The starting design is a 64-residue minibinder that sets a helix, two strands and a loop against a largely helical patch of an archaeal hydrogenase maturation protease. The structures and binding effects described here are plausible, but all are computed, not measured.

Target sequence: MKIISVGNEMREDDSIALELAEQIGAVKAFTNPENFINEGDEVIIVDAVDFNAEPGSVREFNTEEIAEFALSTTHNVSVFVLENFCKIIKIIGIQPKNTGYGKGLSMELKEKKEEIISQVRKLINE

Starting binder sequence: NISMELFVKFIDKNGKEYNFVLEESSSDESVTKKDLLKELIREVSELLKEYPDVVKIKIKMSFN

The binder's Leu6, Leu37, Ile41, Ile57 and Ile59 cover a hydrophobic surface that includes the target's Leu71, Phe80, Val81 and Phe85. Beside it, binder Lys33, Lys34 and Lys38 make polar contacts with target Asn35, Asn38 and Glu39. Binder Met61 rests against target Asn84, which also hydrogen-bonds to the backbone of binder Ile59. Each step changes the binder and is compared with the current lead, initially this design.

## Step 1: Leu37 to Tyr

Changing Leu37 to Tyr, within the binder's helix, is predicted to strongly disfavor binding. Leucine fits against the target's Val81 and Phe85, whereas the tyrosine variant cannot be placed reliably. A rigid ring with a polar tip may be too much for this hydrophobic space. Leu37 stays.

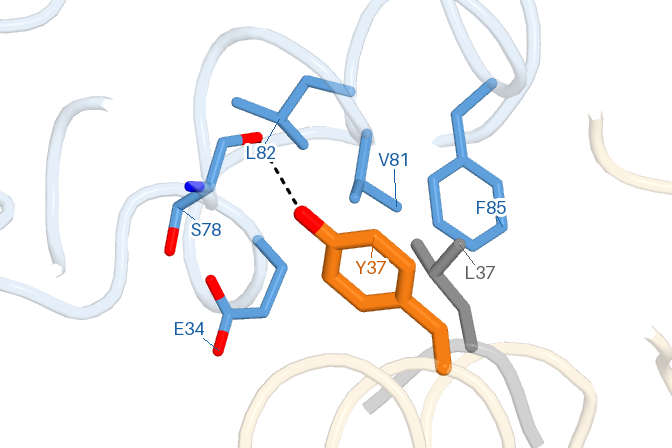
Leu37 to Tyr near target Val81 and Phe85, with the old side chain gray, the new one orange and target residues blue. The close-ups each come from a single predicted structure, whose polar contacts are dashed; the text follows the consensus of the predictions, so the two can differ.

## Step 2: Leu37 to Trp

If Leu37 becomes Trp, the predicted verdict is severe impairment. Again no dependable complex emerges to replace leucine's fit against target Val81 and Phe85. Tryptophan is amply hydrophobic, so size and shape are the likelier problem, and the lead is unchanged.

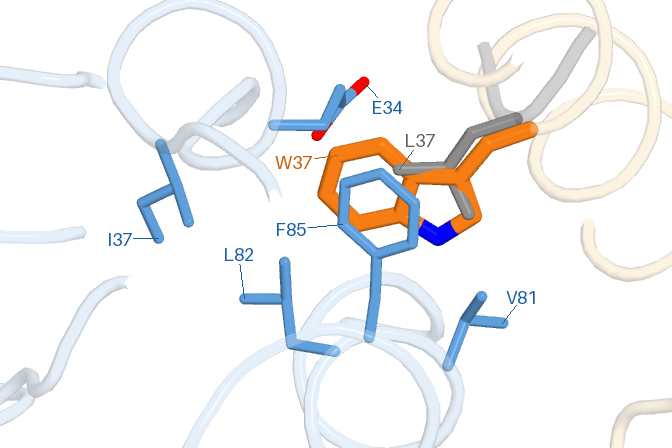
Leu37 to Trp, with target Val81, Leu82 and Phe85.

## Step 3: Lys33 to Arg

Changing Lys33 to Arg pushes predicted binding upward. Both side chains reach from the binder's helix to form a salt bridge with target Glu39. The contacts alone do not explain the gain, though arginine's broad guanidinium group may meet the carboxylate more favorably. Arg33 enters the current lead.

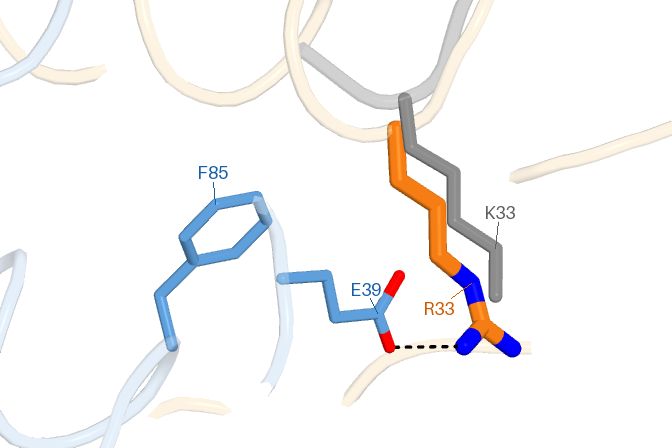
Lys33 to Arg, with target Glu39 and Phe85.

## Step 4: Met61 to Thr

Met61 to Thr is flagged in the predictions as probably far looser than the current lead. This loop residue still touches target Asn84 and adds hydrogen bonds to it and to the backbone of target Val81. However, binder Ile59 loses its backbone hydrogen bond to Asn84, so the new bonds may come at the expense of the strand's seating. Met61 is retained.

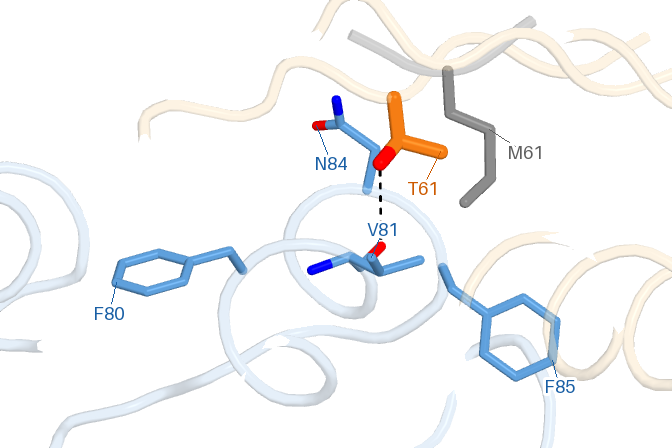
Met61 to Thr, with target Val81, Asn84 and Phe85.

## Step 5: Leu6 to Phe and Met61 to Gln

Together, Leu6 to Phe and Met61 to Gln are expected to weigh heavily against binding. Previously, Leu6 on the first strand meets target Val81 and Met61 meets target Asn84; afterward, the binder's position is uncertain. Added bulk and added polarity cannot be judged separately here, and neither change is kept.

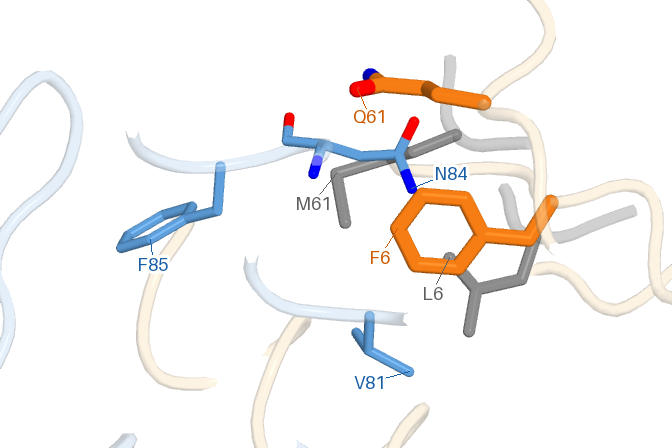
Leu6 to Phe and Met61 to Gln, with target Val81, Asn84 and Phe85.

## Step 6: Leu6 to Phe and Arg33 to Tyr

With Leu6 changed to Phe and Arg33 to Tyr, the forecast is a large impairment. No trustworthy arrangement is found. Tyrosine lacks the charge for a salt bridge with target Glu39, and phenylalanine may crowd target Val81. Phe6 is common to this pair and the last, but is not tested alone. The lead stands.

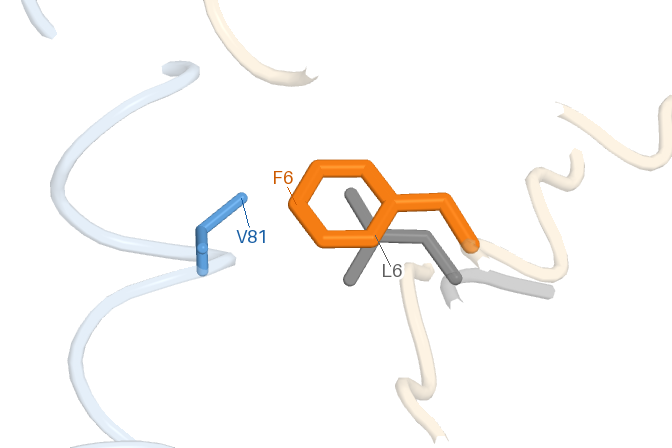
Leu6 to Phe beside target Val81.

## Step 7: Met4 to Phe and Ile59 to Val

Met4 to Phe with Ile59 to Val drives predicted binding sharply downward. Position 4, on the first strand, has no lasting target contact either way. On the third strand, Val59 keeps isoleucine's contacts with target Phe80 and Val81 but loses the backbone bond to Asn84. Binder Phe63 also leaves target Glu39. Either change could be responsible, and both are dropped.

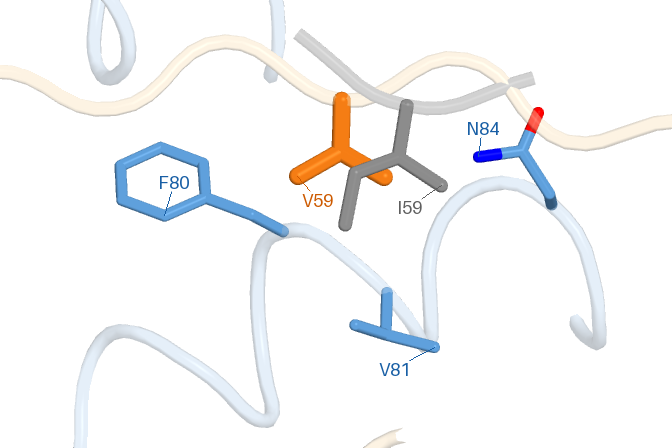
Ile59 to Val, with target Phe80, Val81 and Asn84.

## Step 8: Met4 to Ile and Met61 to Val

Met4 to Ile with Met61 to Val is predicted to bind much more loosely than the current lead. Met4 has no regular target partner and Met61 lies against target Asn84, but the variant gives no reliable complex for comparison. Both changes replace a flexible chain with a stiffer, branched one, which might disturb local packing. Neither is adopted.

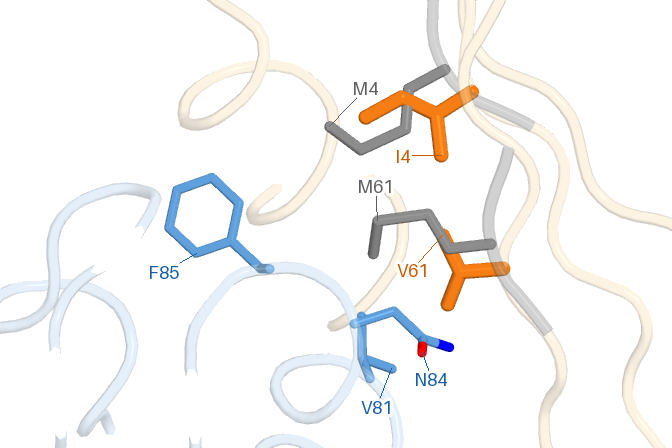
Met4 to Ile and Met61 to Val, with target Val81, Asn84 and Phe85.

## Step 9: Leu37 to Ile

Leu37 to Ile, in the binding helix, is predicted to disfavor binding. Leucine touches target Phe85 in this lead, and isoleucine also reaches Val81. Binder Lys38 and Ile41 gain contact with target Glu34 and Leu82, respectively. Against that, binder Lys34 loses its hydrogen bond to the backbone of target Ile37, and binder Phe63 leaves target Glu39. These losses may outweigh the added packing. The lead keeps leucine.

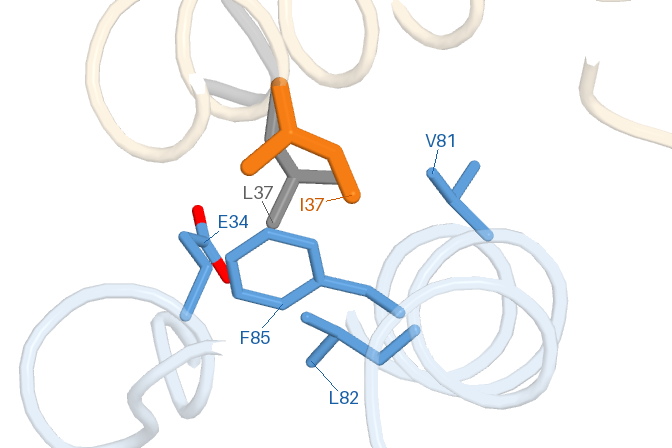
Leu37 to Ile, with target Glu34, Val81, Leu82 and Phe85.

## Step 10: Met4 to Ile

If Met4 alone becomes Ile, the computed verdict is impairment. Neither residue consistently touches the target, so the effect seems indirect: binder Lys56 gains contact with target Glu68 while binder Phe63 loses Glu39. The drop is smaller than in step 8, suggesting that Val61 adds to the damage there. Met4 remains.

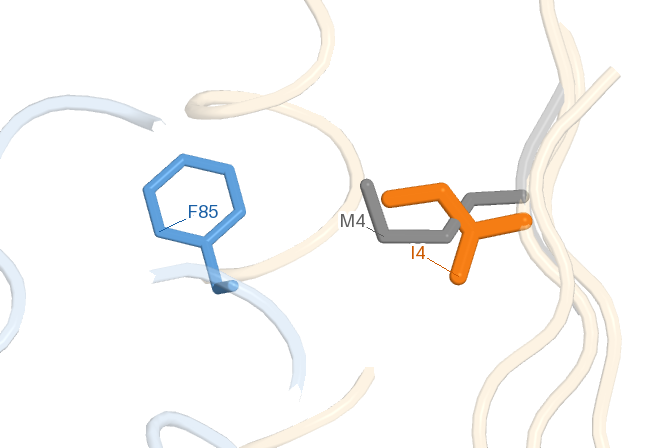
Met4 to Ile near target Phe85.

## Step 11: Ser45 to Phe

Ser45 to Phe moves predicted binding downward. From the binder's helix, serine only grazes target Val77, while phenylalanine lies against both Thr74 and Val77. The extra contact does not account for the decline, though fitting a large ring here may carry a cost. Serine is kept.

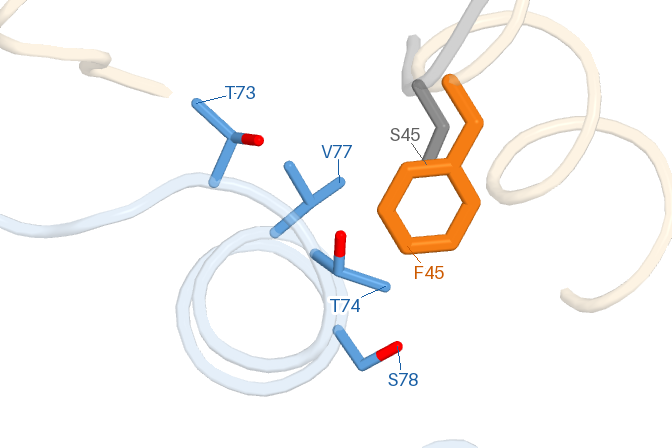
Ser45 to Phe, with target Thr73, Thr74, Val77 and Ser78.

## Step 12: Met61 to Thr and Phe63 to Lys

Met61 to Thr with Phe63 to Lys is flagged in the predictions as probably tighter than the current lead. Thr61 keeps the contact with target Asn84 and adds Phe85, which binder Leu6 now also reaches. Lys63 gives up phenylalanine's contact with target Glu39, and binder Lys34 loses its bond to the backbone of target Ile37.

Unlike in step 4, Ile59 keeps its backbone bond to target Asn84. Removing the ring at 63 may let the loop settle differently around Thr61, though Lys63 is not tested alone. Both changes join the lead.

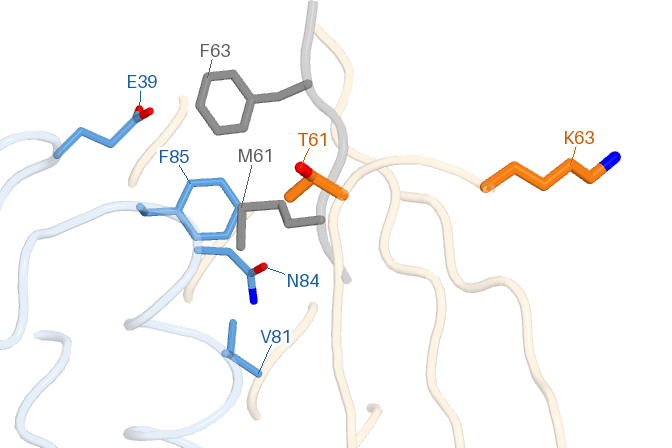
Met61 to Thr and Phe63 to Lys, with target Glu39, Val81, Asn84 and Phe85.

## Step 13: Ile59 to Leu

Ile59 to Leu, on the binder's third strand, is predicted to greatly disfavor binding. Isoleucine covers target Phe80 and Val81 while its backbone bonds to Asn84; with leucine, the binder finds no convincing position. The two are isomers, so shape probably matters: branching at the beta carbon suits a strand and may fit this surface better. Ile59 stays.

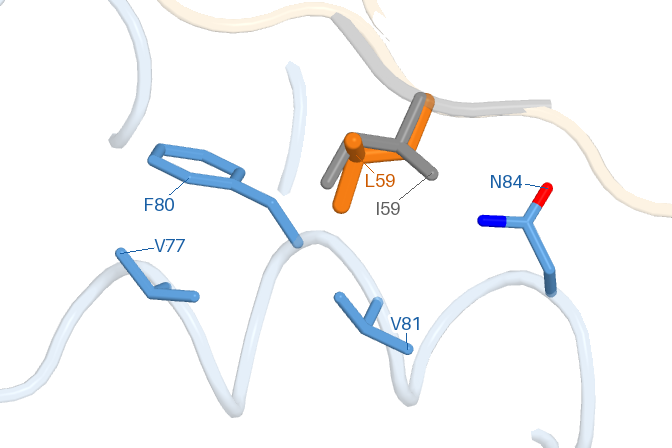
Ile59 to Leu, laid onto the earlier design's pose, with target Phe80, Val81 and Asn84.

## Step 14: Leu37 to Val and Lys38 to Ser

Introducing Leu37 to Val and Lys38 to Ser brings a predicted impairment. Valine preserves the contact with target Phe85. Serine, however, only brushes target Glu34 and Asn35, where lysine lies along Asn35 and hydrogen-bonds to it. Binder Lys56 also loses target Ala67. The shorter reach at 38 is a plausible cause, but valine may contribute, and neither is carried forward.

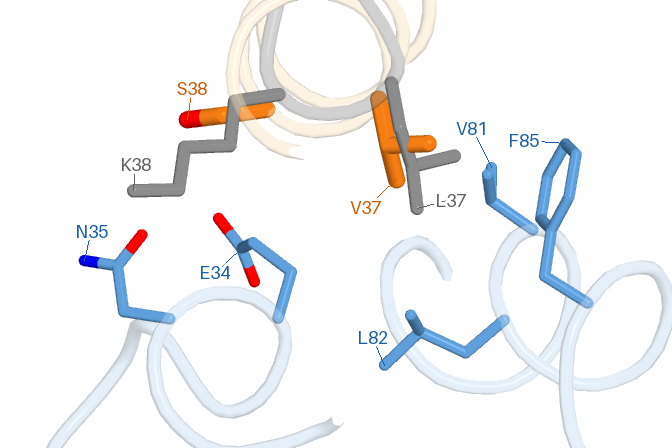
Leu37 to Val and Lys38 to Ser, with target Glu34, Asn35 and Phe85.

## Step 15: Ile41 to Thr

Ile41 to Thr sends predicted binding steeply downward. Isoleucine extends from the binder's helix across target Glu34, Ser78 and Val81, whereas the threonine variant has no well-defined placement. A smaller side chain with a hydroxyl probably weakens a central hydrophobic contact. The lead retains Ile41.

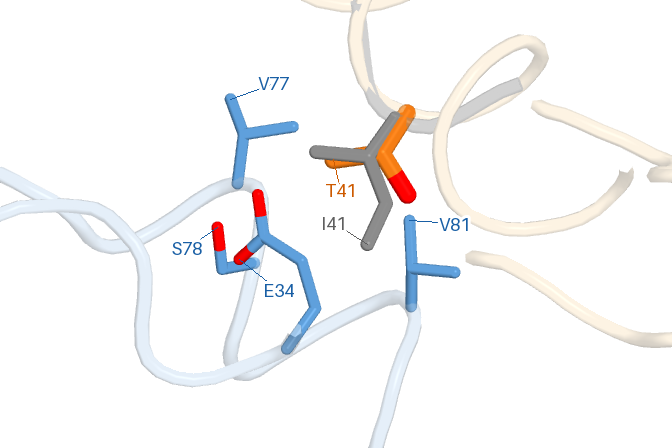
Ile41 to Thr, laid onto the earlier design's pose, with target Glu34, Ser78 and Val81.

## Step 16: Leu37 to Ile

Leu37 to Ile, now alongside Thr61 and Lys63, is predicted to bind more tightly than the current lead. Isoleucine keeps leucine's contact with target Phe85 and adds Glu39. Binder Lys38 again gains target Glu34, and Ile41 gains Leu82.

The contacts sacrificed in step 9 are already absent from this lead, which may be why similar gains now pay off. A change has to be judged in its surrounding sequence. Ile37 joins the lead.

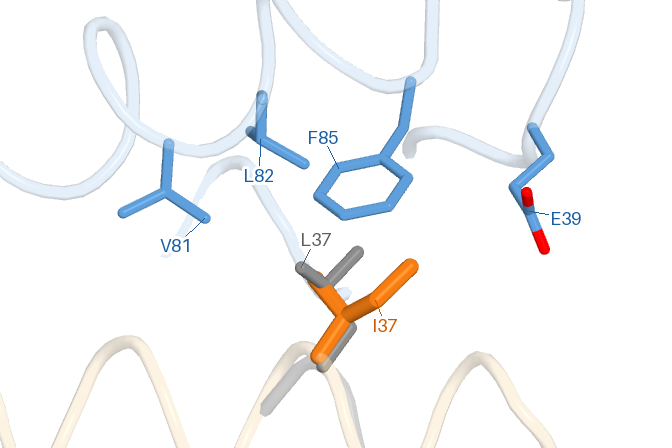
Leu37 to Ile, with target Glu39, Val81, Leu82 and Phe85.

## Step 17: Leu48 to Phe and Ile59 to Val

Leu48 to Phe with Ile59 to Val has a roughly neutral predicted influence on binding. In the helix, phenylalanine turns leucine's glancing contact with target Leu71 and Val77 into fuller packing. Val59 retains target Phe80, Val81 and, unlike in step 7, the backbone bond to Asn84. Both changes may be harmless, or they may offset each other. The lead is unchanged.

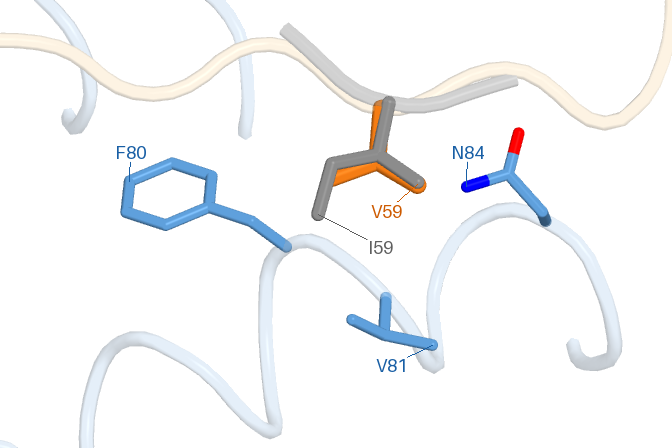
Ile59 to Val, with target Phe80, Val81 and Asn84.

## Step 18: Lys56 to Arg

If Lys56 becomes Arg, the predicted verdict is essentially no change. This third-strand position keeps its salt bridge with target Glu68 but loses contact with Ala67, while binder Arg33 gains packing against target Glu39. Either positive side chain seems adequate, and lysine stays.

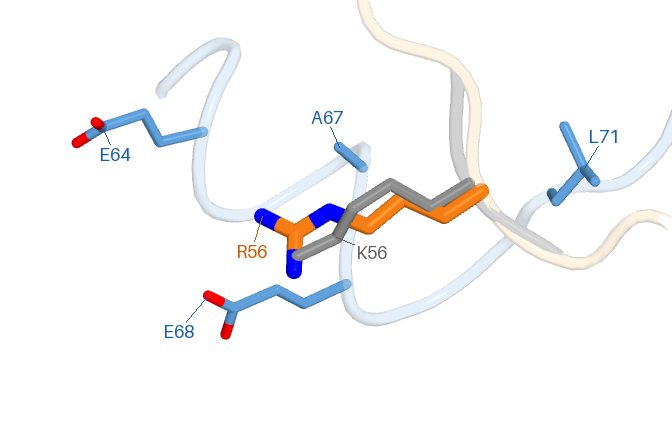
Lys56 to Arg, with target Ala67, Glu68 and Leu71.

## Step 19: Ile59 to Leu

Ile59 to Leu, this time with Ile37 in the binder, pushes predicted binding far downward. Isoleucine's fit against target Phe80 and Val81, with its backbone bond to Asn84, again gives way to an uncertain placement. The repeat supports a preference for beta branching here, and Ile59 is kept.

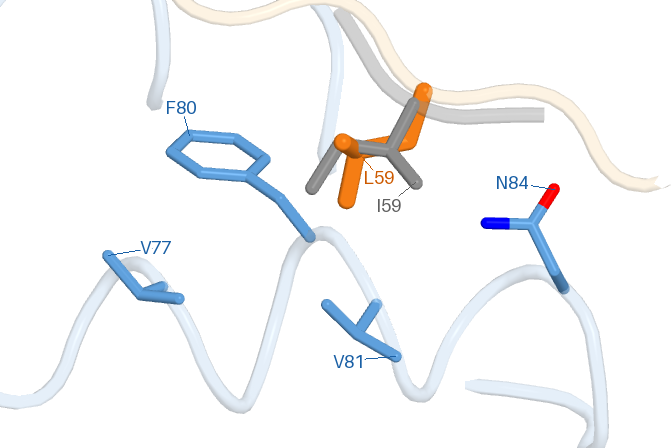
Ile59 to Leu, laid onto the earlier design's pose, with target Val77, Phe80, Val81 and Asn84.

## The final design and what the target wants

The best design comes from step 16 and carries Lys33 to Arg, Leu37 to Ile, Met61 to Thr and Phe63 to Lys. It is predicted to bind far better than the starting design, with a confidently modelled interface.

Final binder sequence: NISMELFVKFIDKNGKEYNFVLEESSSDESVTRKDLIKELIREVSELLKEYPDVVKIKIKTSKN

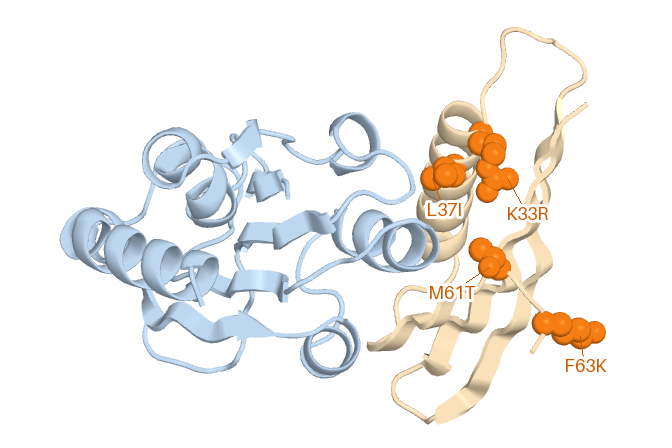
The final complex, with the target pale blue, the binder pale orange and the side chains that differ from the start as orange spheres.

The predictions favor medium-sized, non-aromatic hydrophobic side chains over the target's Phe80, Val81, Leu82 and Phe85. Binder Ile41 and Ile59 are central, with Met4, Leu6 and Ile37 meeting Phe85, and Val44 and Ile57 extending the cover to target Val77 and Leu71. Position 59 appears to need beta branching and its backbone hydrogen bond to target Asn84.

Around this center, they favor long, positively charged binder residues: Arg33 for target Glu39, Lys or Arg at 56 for target Glu68, and Lys34 and Lys38 for hydrogen bonds around target Asn35 and Asn38. Thr61 is favored only in company with Lys63, and Ile37 only once that pair is present.

They argue against Tyr or Trp at binder position 37, Thr at 41, Phe at 45, Leu at 59 and Ile at 4. Phe at 4 or 6, Tyr at 33 and Ser at 38 are also suspect, though seen only in paired changes. On this target, close fit counts for more in the predictions than added bulk or extra contacts.